# A nanobody interface with a Rhizobium ATPase

The starting design is a 121-residue nanobody that sits against a Rhizobium ATPase, or possibly one domain of it, chiefly through CDR2 and CDR3. All structures and binding effects described here are computed, and none is an experimental observation.

Target: MSKTDLEVSLPSDREISMARSFDAPREMIFKAYTTPELLKRWLVPFDSELGVCEIDLRVDGKLRLVWRMEGQPDLGLTSIFKEIVPPERLVATEIFDGGAESLSTLTFEERGGRTVMTNTIFYDSRETRDFVLKTGMSAGVSDAYDKLETLLATMPAA

Starting nanobody: EVQLVESGGGLVQAGGSLRLSCAASGRSISDFNVGWFRQAPGKERTFVARIFATDDSTYYADSVKGRFTISRDNAKNTVYLQMNSLKPEDTAIYYCAASNGWGGFLFYGYWGQGTQVTVSS

The two are predicted to dock like this:
């Protein structure tokens, strides 16, 4: 069974778009994204873990994540939800501690029993977008999405 | 899953040169952004130089610009730090580290054991 690769595109000079197909209904993936106990199991790239995972799932609600990785300072993210349209769309600001604000638009589109999840991030500048590409962010996203695929396979059909 | 081993440190007089090596095993070094860091006694570890996997672009701390050069040799699975015009303030344990990015930041998840550089006046 072949793994679906992460597709990365640059819709504009201030955006990165990342898409991947999952073998699950979009309601299940939306739940995995918005339930703290599930999010802690998959949004943990490489050997990181979430020490803080708090979600106030409402418009203007706050998402707070803190990743830990041994031998480095913690990395924190604060997001404010701007749109919540279950199960198809989440829009939120993202501010990593010490960084600039970006805007994440996350969509879930079902096709033939699979779901394409697309995250398009709009950065404050071309320079920020280009630096994020240079960090190899797509490898971290791909690693986390592999964990999501594993998690989805273990969730009961109900 | 990647192991990193630094070598090439030693005692050198001010104005001298050293070349540090960071040999990788288990994985290809070309898969990672690689950085050099240093830690003087009683001080926090500080950034020295980095090379990006995607385009081999380099970035240096201001204190070492023009004196240090980071480079990569994929055939030897090794990253180098050429250190010229060394000063006593360059005295430190030097570490290499490998990273992939997350959220626009470099997560250095793999570290070597360090190699001592001592610069005498």
């Amino acid at each position: 069974m072949s793994k679906t690769d992460l597709e990365v595109s640059l819709p504009s000079d201030r955006e990165i778009s990342m898409a991947r197909s999952f073998d699950a209904p979009r309601e299940m993936i939306f739940k995995a994204y918005t339930t703290p106990e599930l999010l802690k199991r998959w949004l943990v790239p490489f050997d990181s873990e979430l020490g803080v995972c708090e979600i106030d799932l409402r418009v203007d609600g706050k998402l707070r994540l803190v990743w830990r990785m041994e031998g480095q300072p913690d990395l924190g993210l604060t997001s404010i939800f701007k749109e919540i349209v279950p199960p198809e769309r989440l829009v939120a600001t993202e501010i990593f501690d010490g960084g600039a604000e970006s805007l994440s638009t996350l969509t879930f589109e079902e096709r033939g029993g699979r779901t394409v999840m697309t995250n398009t991030i709009f950065y404050d500048s071309r320079e920020t977008r280009d630096f994020v590409l240079k960090t190899g962010m797509s490898a971290g996203v791909s690693d986390a999405y592999d964990k999501l695929e594993t998690l989805l396979a273990t969730m009961p059909a109900a | 899953e990647v192991q990193l081993v630094e070598s090439g440190g030693g005692l050198v007089q001010a104005g001298g040169s050293l070349r540090l090596s960071c040999a990788a095993s288990g994985r290809s070094i070309s898969d990672f952004n690689v950085g050099w860091f240093r830690q003087a006694p009683g001080k926090e570890r500080t950034f020295v130089a980095r090379i990006f996997a995607t385009d081999d672009s380099t970035y240096y701390a201001d204190s070492v610009k023009g004196r240090f050069t980071i480079s990569r040799d994929n055939a030897k699975n090794t990253v180098y730090l050429q250190m010229n015009s060394l000063k006593p303030e360059d005295t430190a344990i030097y570490y290499c580290a490998a990273s992939n990015g997350w959220g626009g930041f470099l997560f250095y998840g793999y570290w070597g054991q360090g190699t001592q550089v001592t610069v005498s006046s």

Numbering is sequential along each chain, not by an antibody scheme. The binder's CDR2 meets the target's helical F131 and K134, while its N33 and G101 hydrogen-bond to the backbone of target T135. In CDR3, W102 lies among the target's L43, P45, W67, G140 and V141, and F105 rests on target strand residues L75 and F96. Each variant is built on the incumbent, the best design so far, and compared with it.

## CDR3 and CDR2 around the target's helices

With N100->I in CDR3, the target is predicted to be engaged better than by the starting design. The asparagine lay against target F46 and A139; isoleucine lies against P45 and F46, nonpolar rings that plausibly suit a hydrocarbon better than an amide. Elsewhere, binder F52 gains contact with target T135, and binder T54 hydrogen-bonds to the backbone of target K134. This variant becomes the incumbent.

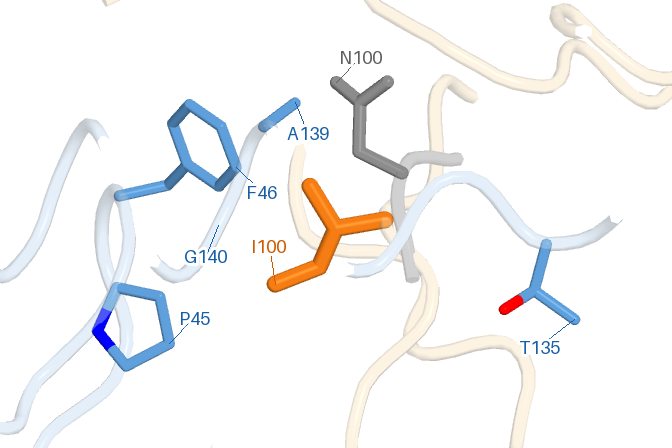
N100->I beside target P45, F46 and A139, with the old side chain gray, the new one orange and target residues blue. The close-ups each come from a single predicted structure, whose polar contacts are dashed; the discussion ignores those that don't recur across predictions.

Relative to the incumbent, S57->R in CDR2 is predicted to bind far worse. The serine hydrogen-bonds to target K134, whereas the variant has no reliable placement. A long, positive side chain beside a lysine probably brings both crowding and repulsion.

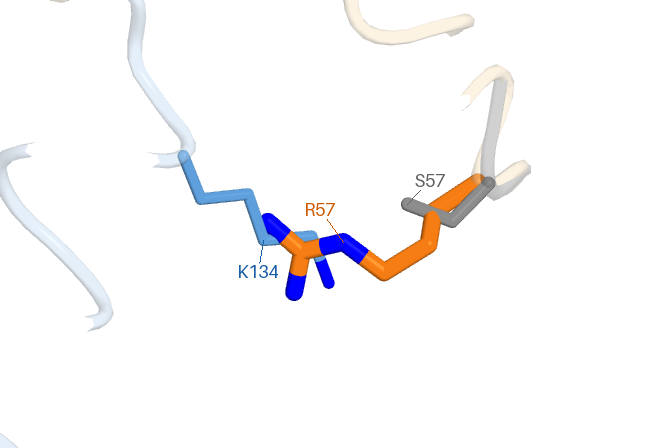
S57->R near target K134, laid onto the earlier design's pose.

Introducing W102->R in CDR3 is expected to lower binding sharply. Tryptophan fills a largely hydrophobic pocket formed by target L43, P45, W67, L75, G140 and V141. The arginine variant yields no dependable complex, consistent with the cost of losing that ring and burying a charge.

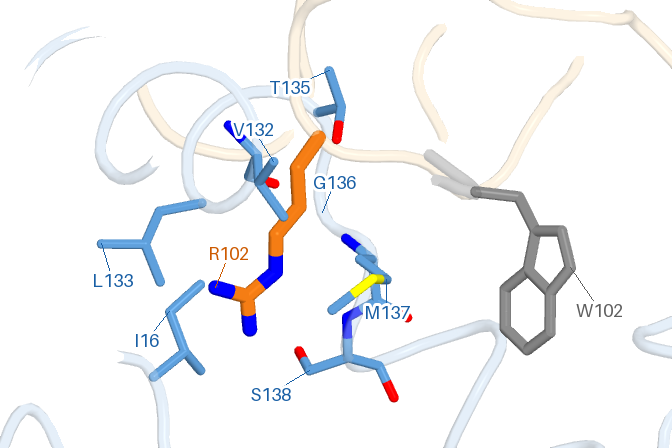
W102->R near target V132, T135 and M137, laid onto the earlier design's pose.

The predicted affinity conferred by G104->I in CDR3 trails far behind the incumbent's. Glycine only grazes target F131 and V132, and the variant's position is uncertain. Light contact need not mean spare room: the loop may depend on glycine's size or backbone freedom.

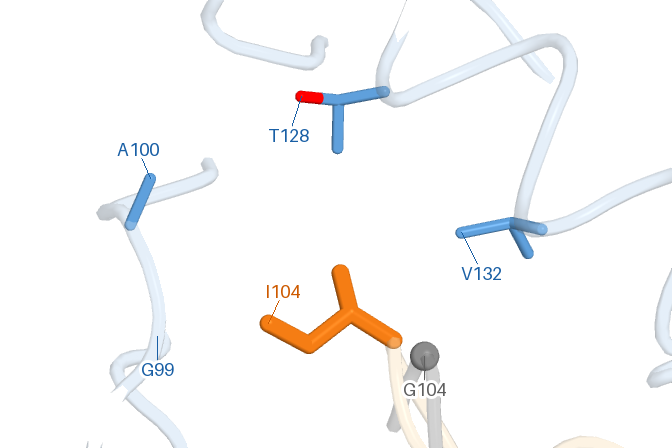
G104->I with target G99, A100, T128 and V132.

The CDR2 variant D55->R is modelled as associating much less readily than the incumbent. The aspartate formed a salt bridge with target K134 at the start, though it now only brushes it. Arginine gives no trustworthy pose, and charge reversal beside the lysine is the likely cause.

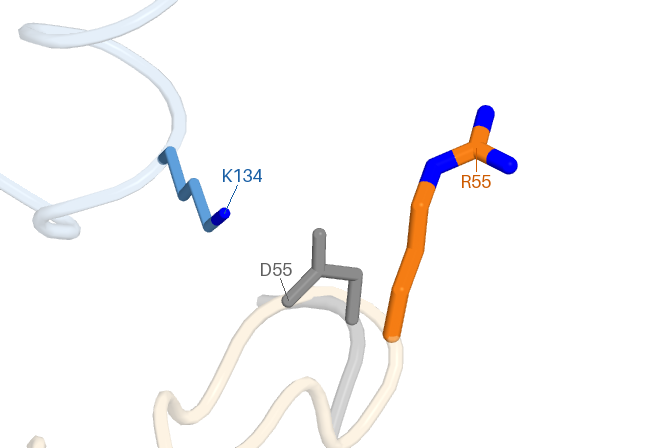
D55->R near target K134, laid onto the earlier design's pose.

With D31->N in CDR1 and G101->F in CDR3, predicted engagement is far poorer. D31 makes only marginal contact with target A139, while G101 shares a backbone hydrogen bond with target T135. The variant cannot be placed reliably. A phenyl ring could obstruct that close backbone approach, but neither edit is tested alone.

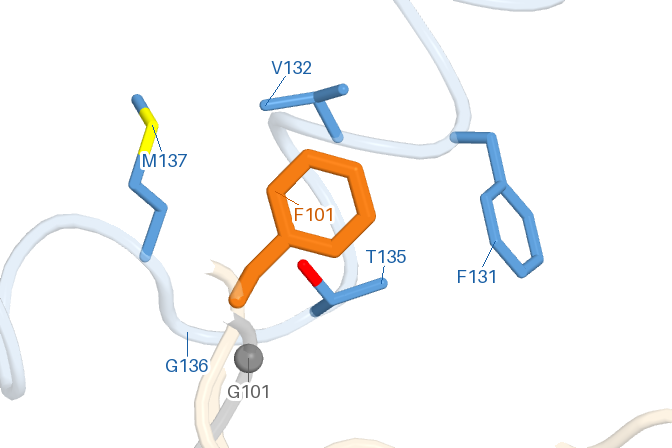
G101->F with target F131, V132, T135, G136 and M137.

## CDR3 and CDR1 along the target's loops and strands

Relative to the incumbent, the CDR3 pair I100->D and F105->S is expected to bind much more weakly. The isoleucine covers target P45 and F46, and the phenylalanine covers L75, F96 and G98. No credible pose remains. Both edits put polar groups against nonpolar surface, so either could be responsible.

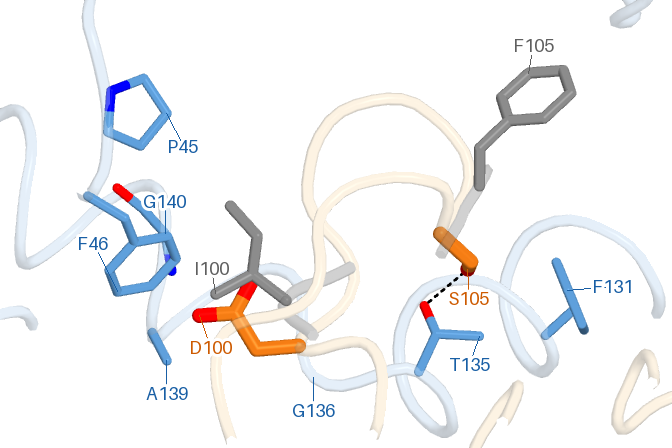
I100->D and F105->S with target residues including P45, F46, F131 and T135.

Introducing F107->L and Y110->W in CDR3 is predicted to raise binding. F107 contacted target S48, W67, M69 and Q72; leucine meets M69, Q72 and L75. Tryptophan keeps the tyrosine's packing against target F46 and D47 and adds a hydrogen bond to D47, presumably through its ring NH. The gain cannot be divided between the edits, and both enter the incumbent.

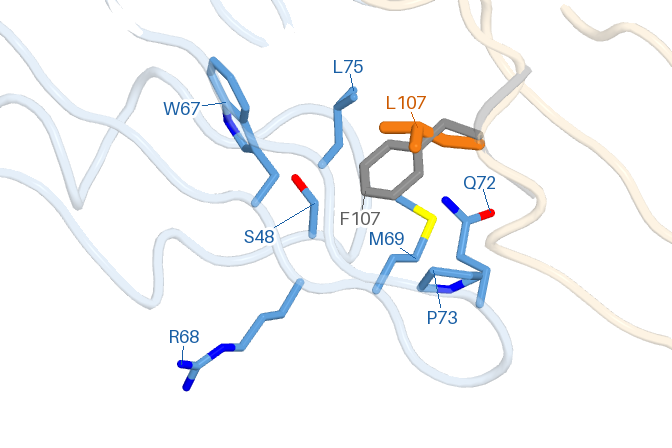
F107->L with target S48, W67, M69, Q72 and L75.

The computed affinity with F32->V in CDR1 and Y108->K in CDR3 falls well short of the incumbent's. F32 leans on target F46, and the backbone of Y108 hydrogen-bonds to target Q72. The variant has no dependable pose. Valine may be too short to reach F46, although the lysine could also contribute.

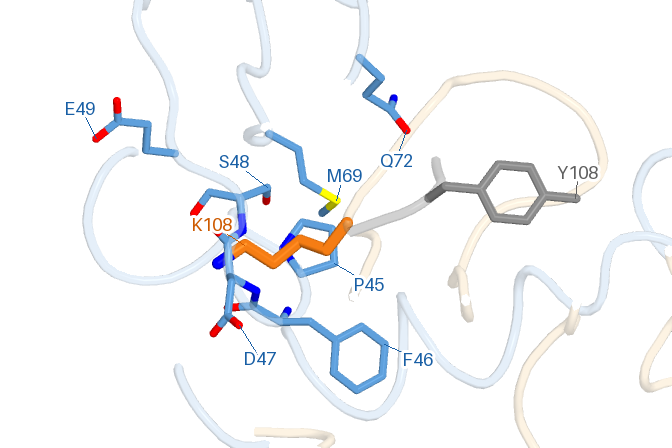
Y108->K near target F46, D47, M69 and Q72, laid onto the earlier design's pose.

## CDR1 and CDR2 at target K134 and T135

The CDR1 variant N33->P is predicted to associate more readily than the incumbent. Asparagine hydrogen-bonded to the backbone of target T135; proline packs against that residue instead. Binder A53 gains a backbone hydrogen bond with target K134, while binder F52 loses its T135 contact and T54 its bond to K134. Proline's rigidity may favor this rearrangement, and the edit is carried forward.

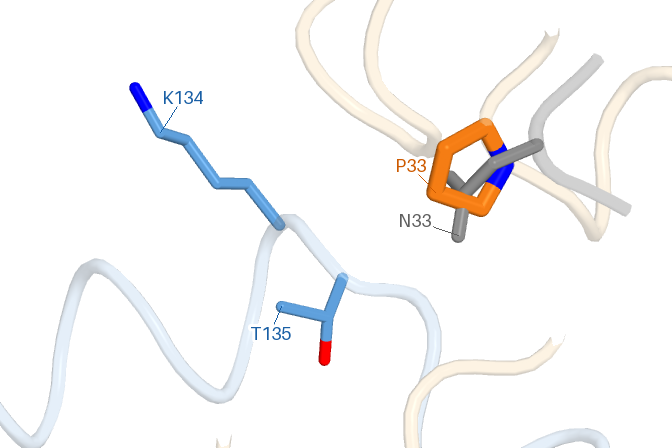
N33->P beside target K134 and T135.

With F52->P in CDR2, modelled engagement is much worse. The phenylalanine rests on target F131 and K134, and no reliable complex is found without it. Proline removes the aromatic surface and may also distort the CDR2 backbone.

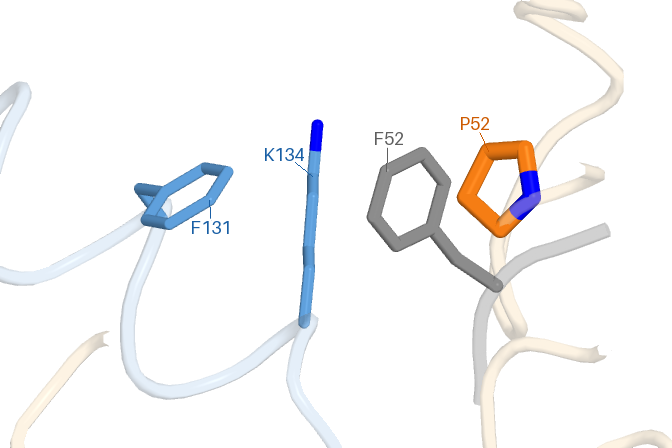
F52->P beside target F131 and K134.

## The pocket at target W67 and its rim

Relative to the incumbent, P33->T in CDR1 with W102->V in CDR3 is predicted to bind far worse. Threonine replaces proline's packing with a hydrogen bond to the backbone of target T135. Valine touches target W67, L75 and F96 but misses the tryptophan's contacts with L43, P45, G140 and V141. Added packing by binder F52, F105 and L107 evidently does not compensate.

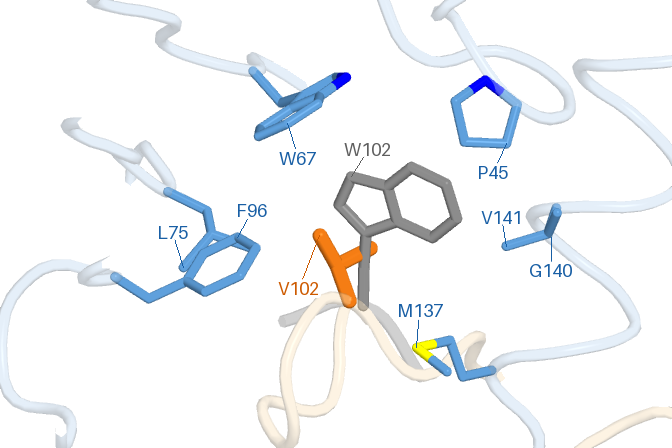
W102->V, in the double variant, with target P45, W67, L75, F96 and V141.

Introducing W102->V alone is expected to lower binding steeply. Valine again reaches only target W67, L75 and F96, while binder F105 and L107 pick up target G99 and M69, respectively. This edit thus suffices for a large loss, leaving the effect of P33->T unresolved. Since arginine also fares poorly, the pocket appears to need both bulk and hydrophobicity.

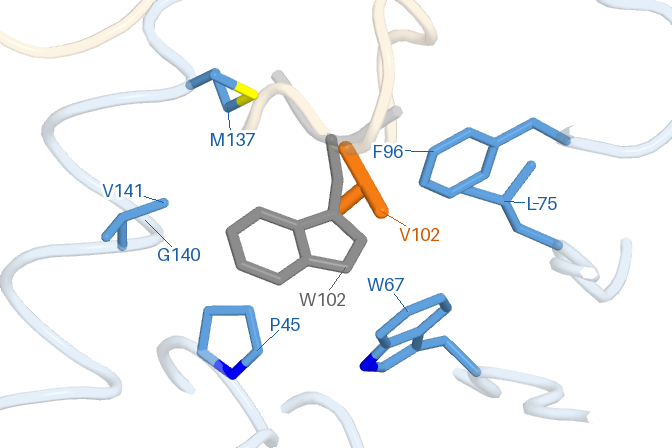
W102->V alone, with target P45, W67, L75, F96 and V141.

The predicted affinity conferred by G103->I in CDR3 lies far below the incumbent's. Glycine just skims target F96, and the variant cannot be positioned with confidence. A branched side chain may crowd the pocket's edge or disturb the turn beside binder W102.

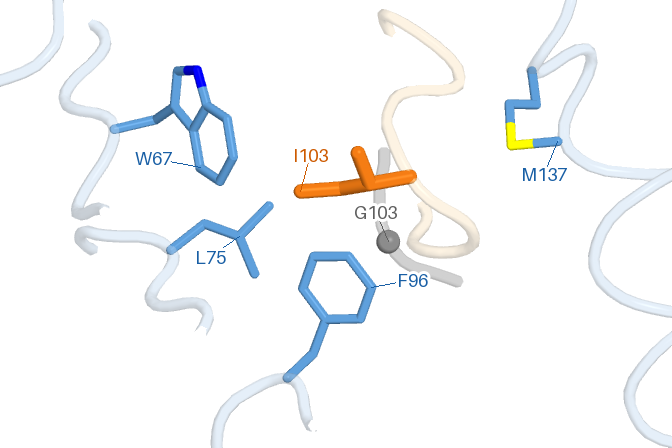
G103->I with target W67, L75, F96 and M137.

The CDR3 variant combining G103->L and L107->E is modelled as associating far less readily. G103 lies near target F96, and L107 now only lightly contacts target M69, Q72 and L75. No reliable pose emerges. The isoleucine result suggests that bulk at 103 could be enough, so the glutamate's effect is unknown.

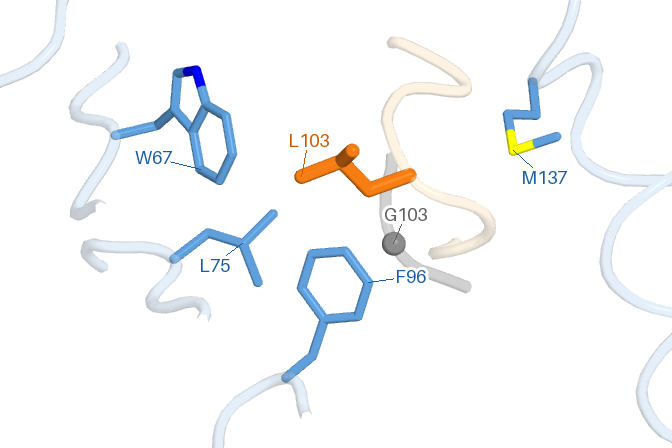
G103->L with target W67, L75, F96 and M137.

## CDR2 and CDR3 at target L133 and Q72

With T54->N in CDR2 and Y108->H in CDR3, the target is predicted to be engaged better. Threonine scarcely contacted target L133 and K134; the longer asparagine hydrogen-bonds to the backbone of L133. Histidine preserves the backbone bond from position 108 to target Q72 and also packs against it. Either change could account for the gain, and both are kept.

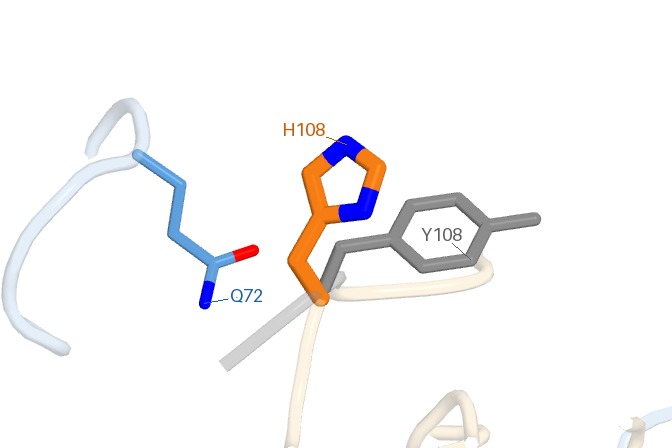
Y108->H beside target Q72.

## What the target asks of a binder

This last incumbent is the best design overall, combining N33->P, T54->N, N100->I, F107->L, Y108->H and Y110->W. It is predicted to bind far better than the start, through a confidently modelled interface.

Final nanobody: EVQLVESGGGLVQAGGSLRLSCAASGRSISDFPVGWFRQAPGKERTFVARIFANDDSTYYADSVKGRFTISRDNAKNTVYLQMNSLKPEDTAIYYCAASIGWGGFLLHGWWGQGTQVTVSS

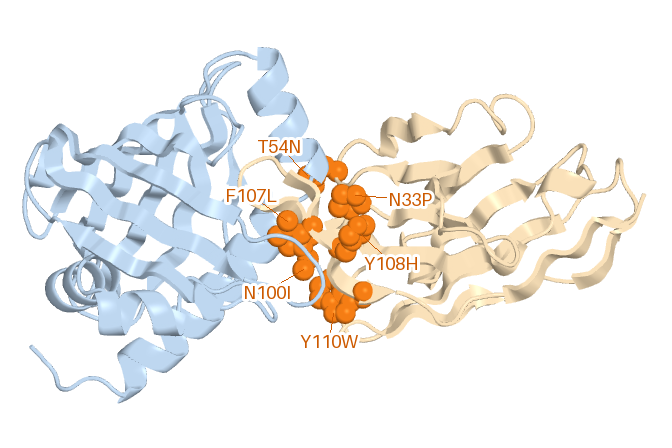
The final complex, with the target pale blue, the binder pale orange and side chains that differ from the start as orange spheres.

The predictions favor a large aromatic at binder position 102, filling the pocket around target W67, and a nonpolar residue at 100 against target F46. That target ring also contacts binder F32, W110 and R27, which forms a salt bridge with target D143. Along the target's F131 to T135, the predictions favor an aromatic at binder 52, proline at 33 and a small hydrogen-bonding residue at 57.

Support for N54, L107, H108 and W110 comes only from paired edits, as does the case for retaining F32, G101 and F105. The changes to avoid are positive charge at binder 55 or 57 near target K134, proline at 52, a small or charged residue at 102, and bulky replacements for G103 and G104, however slight those glycines' contacts appear.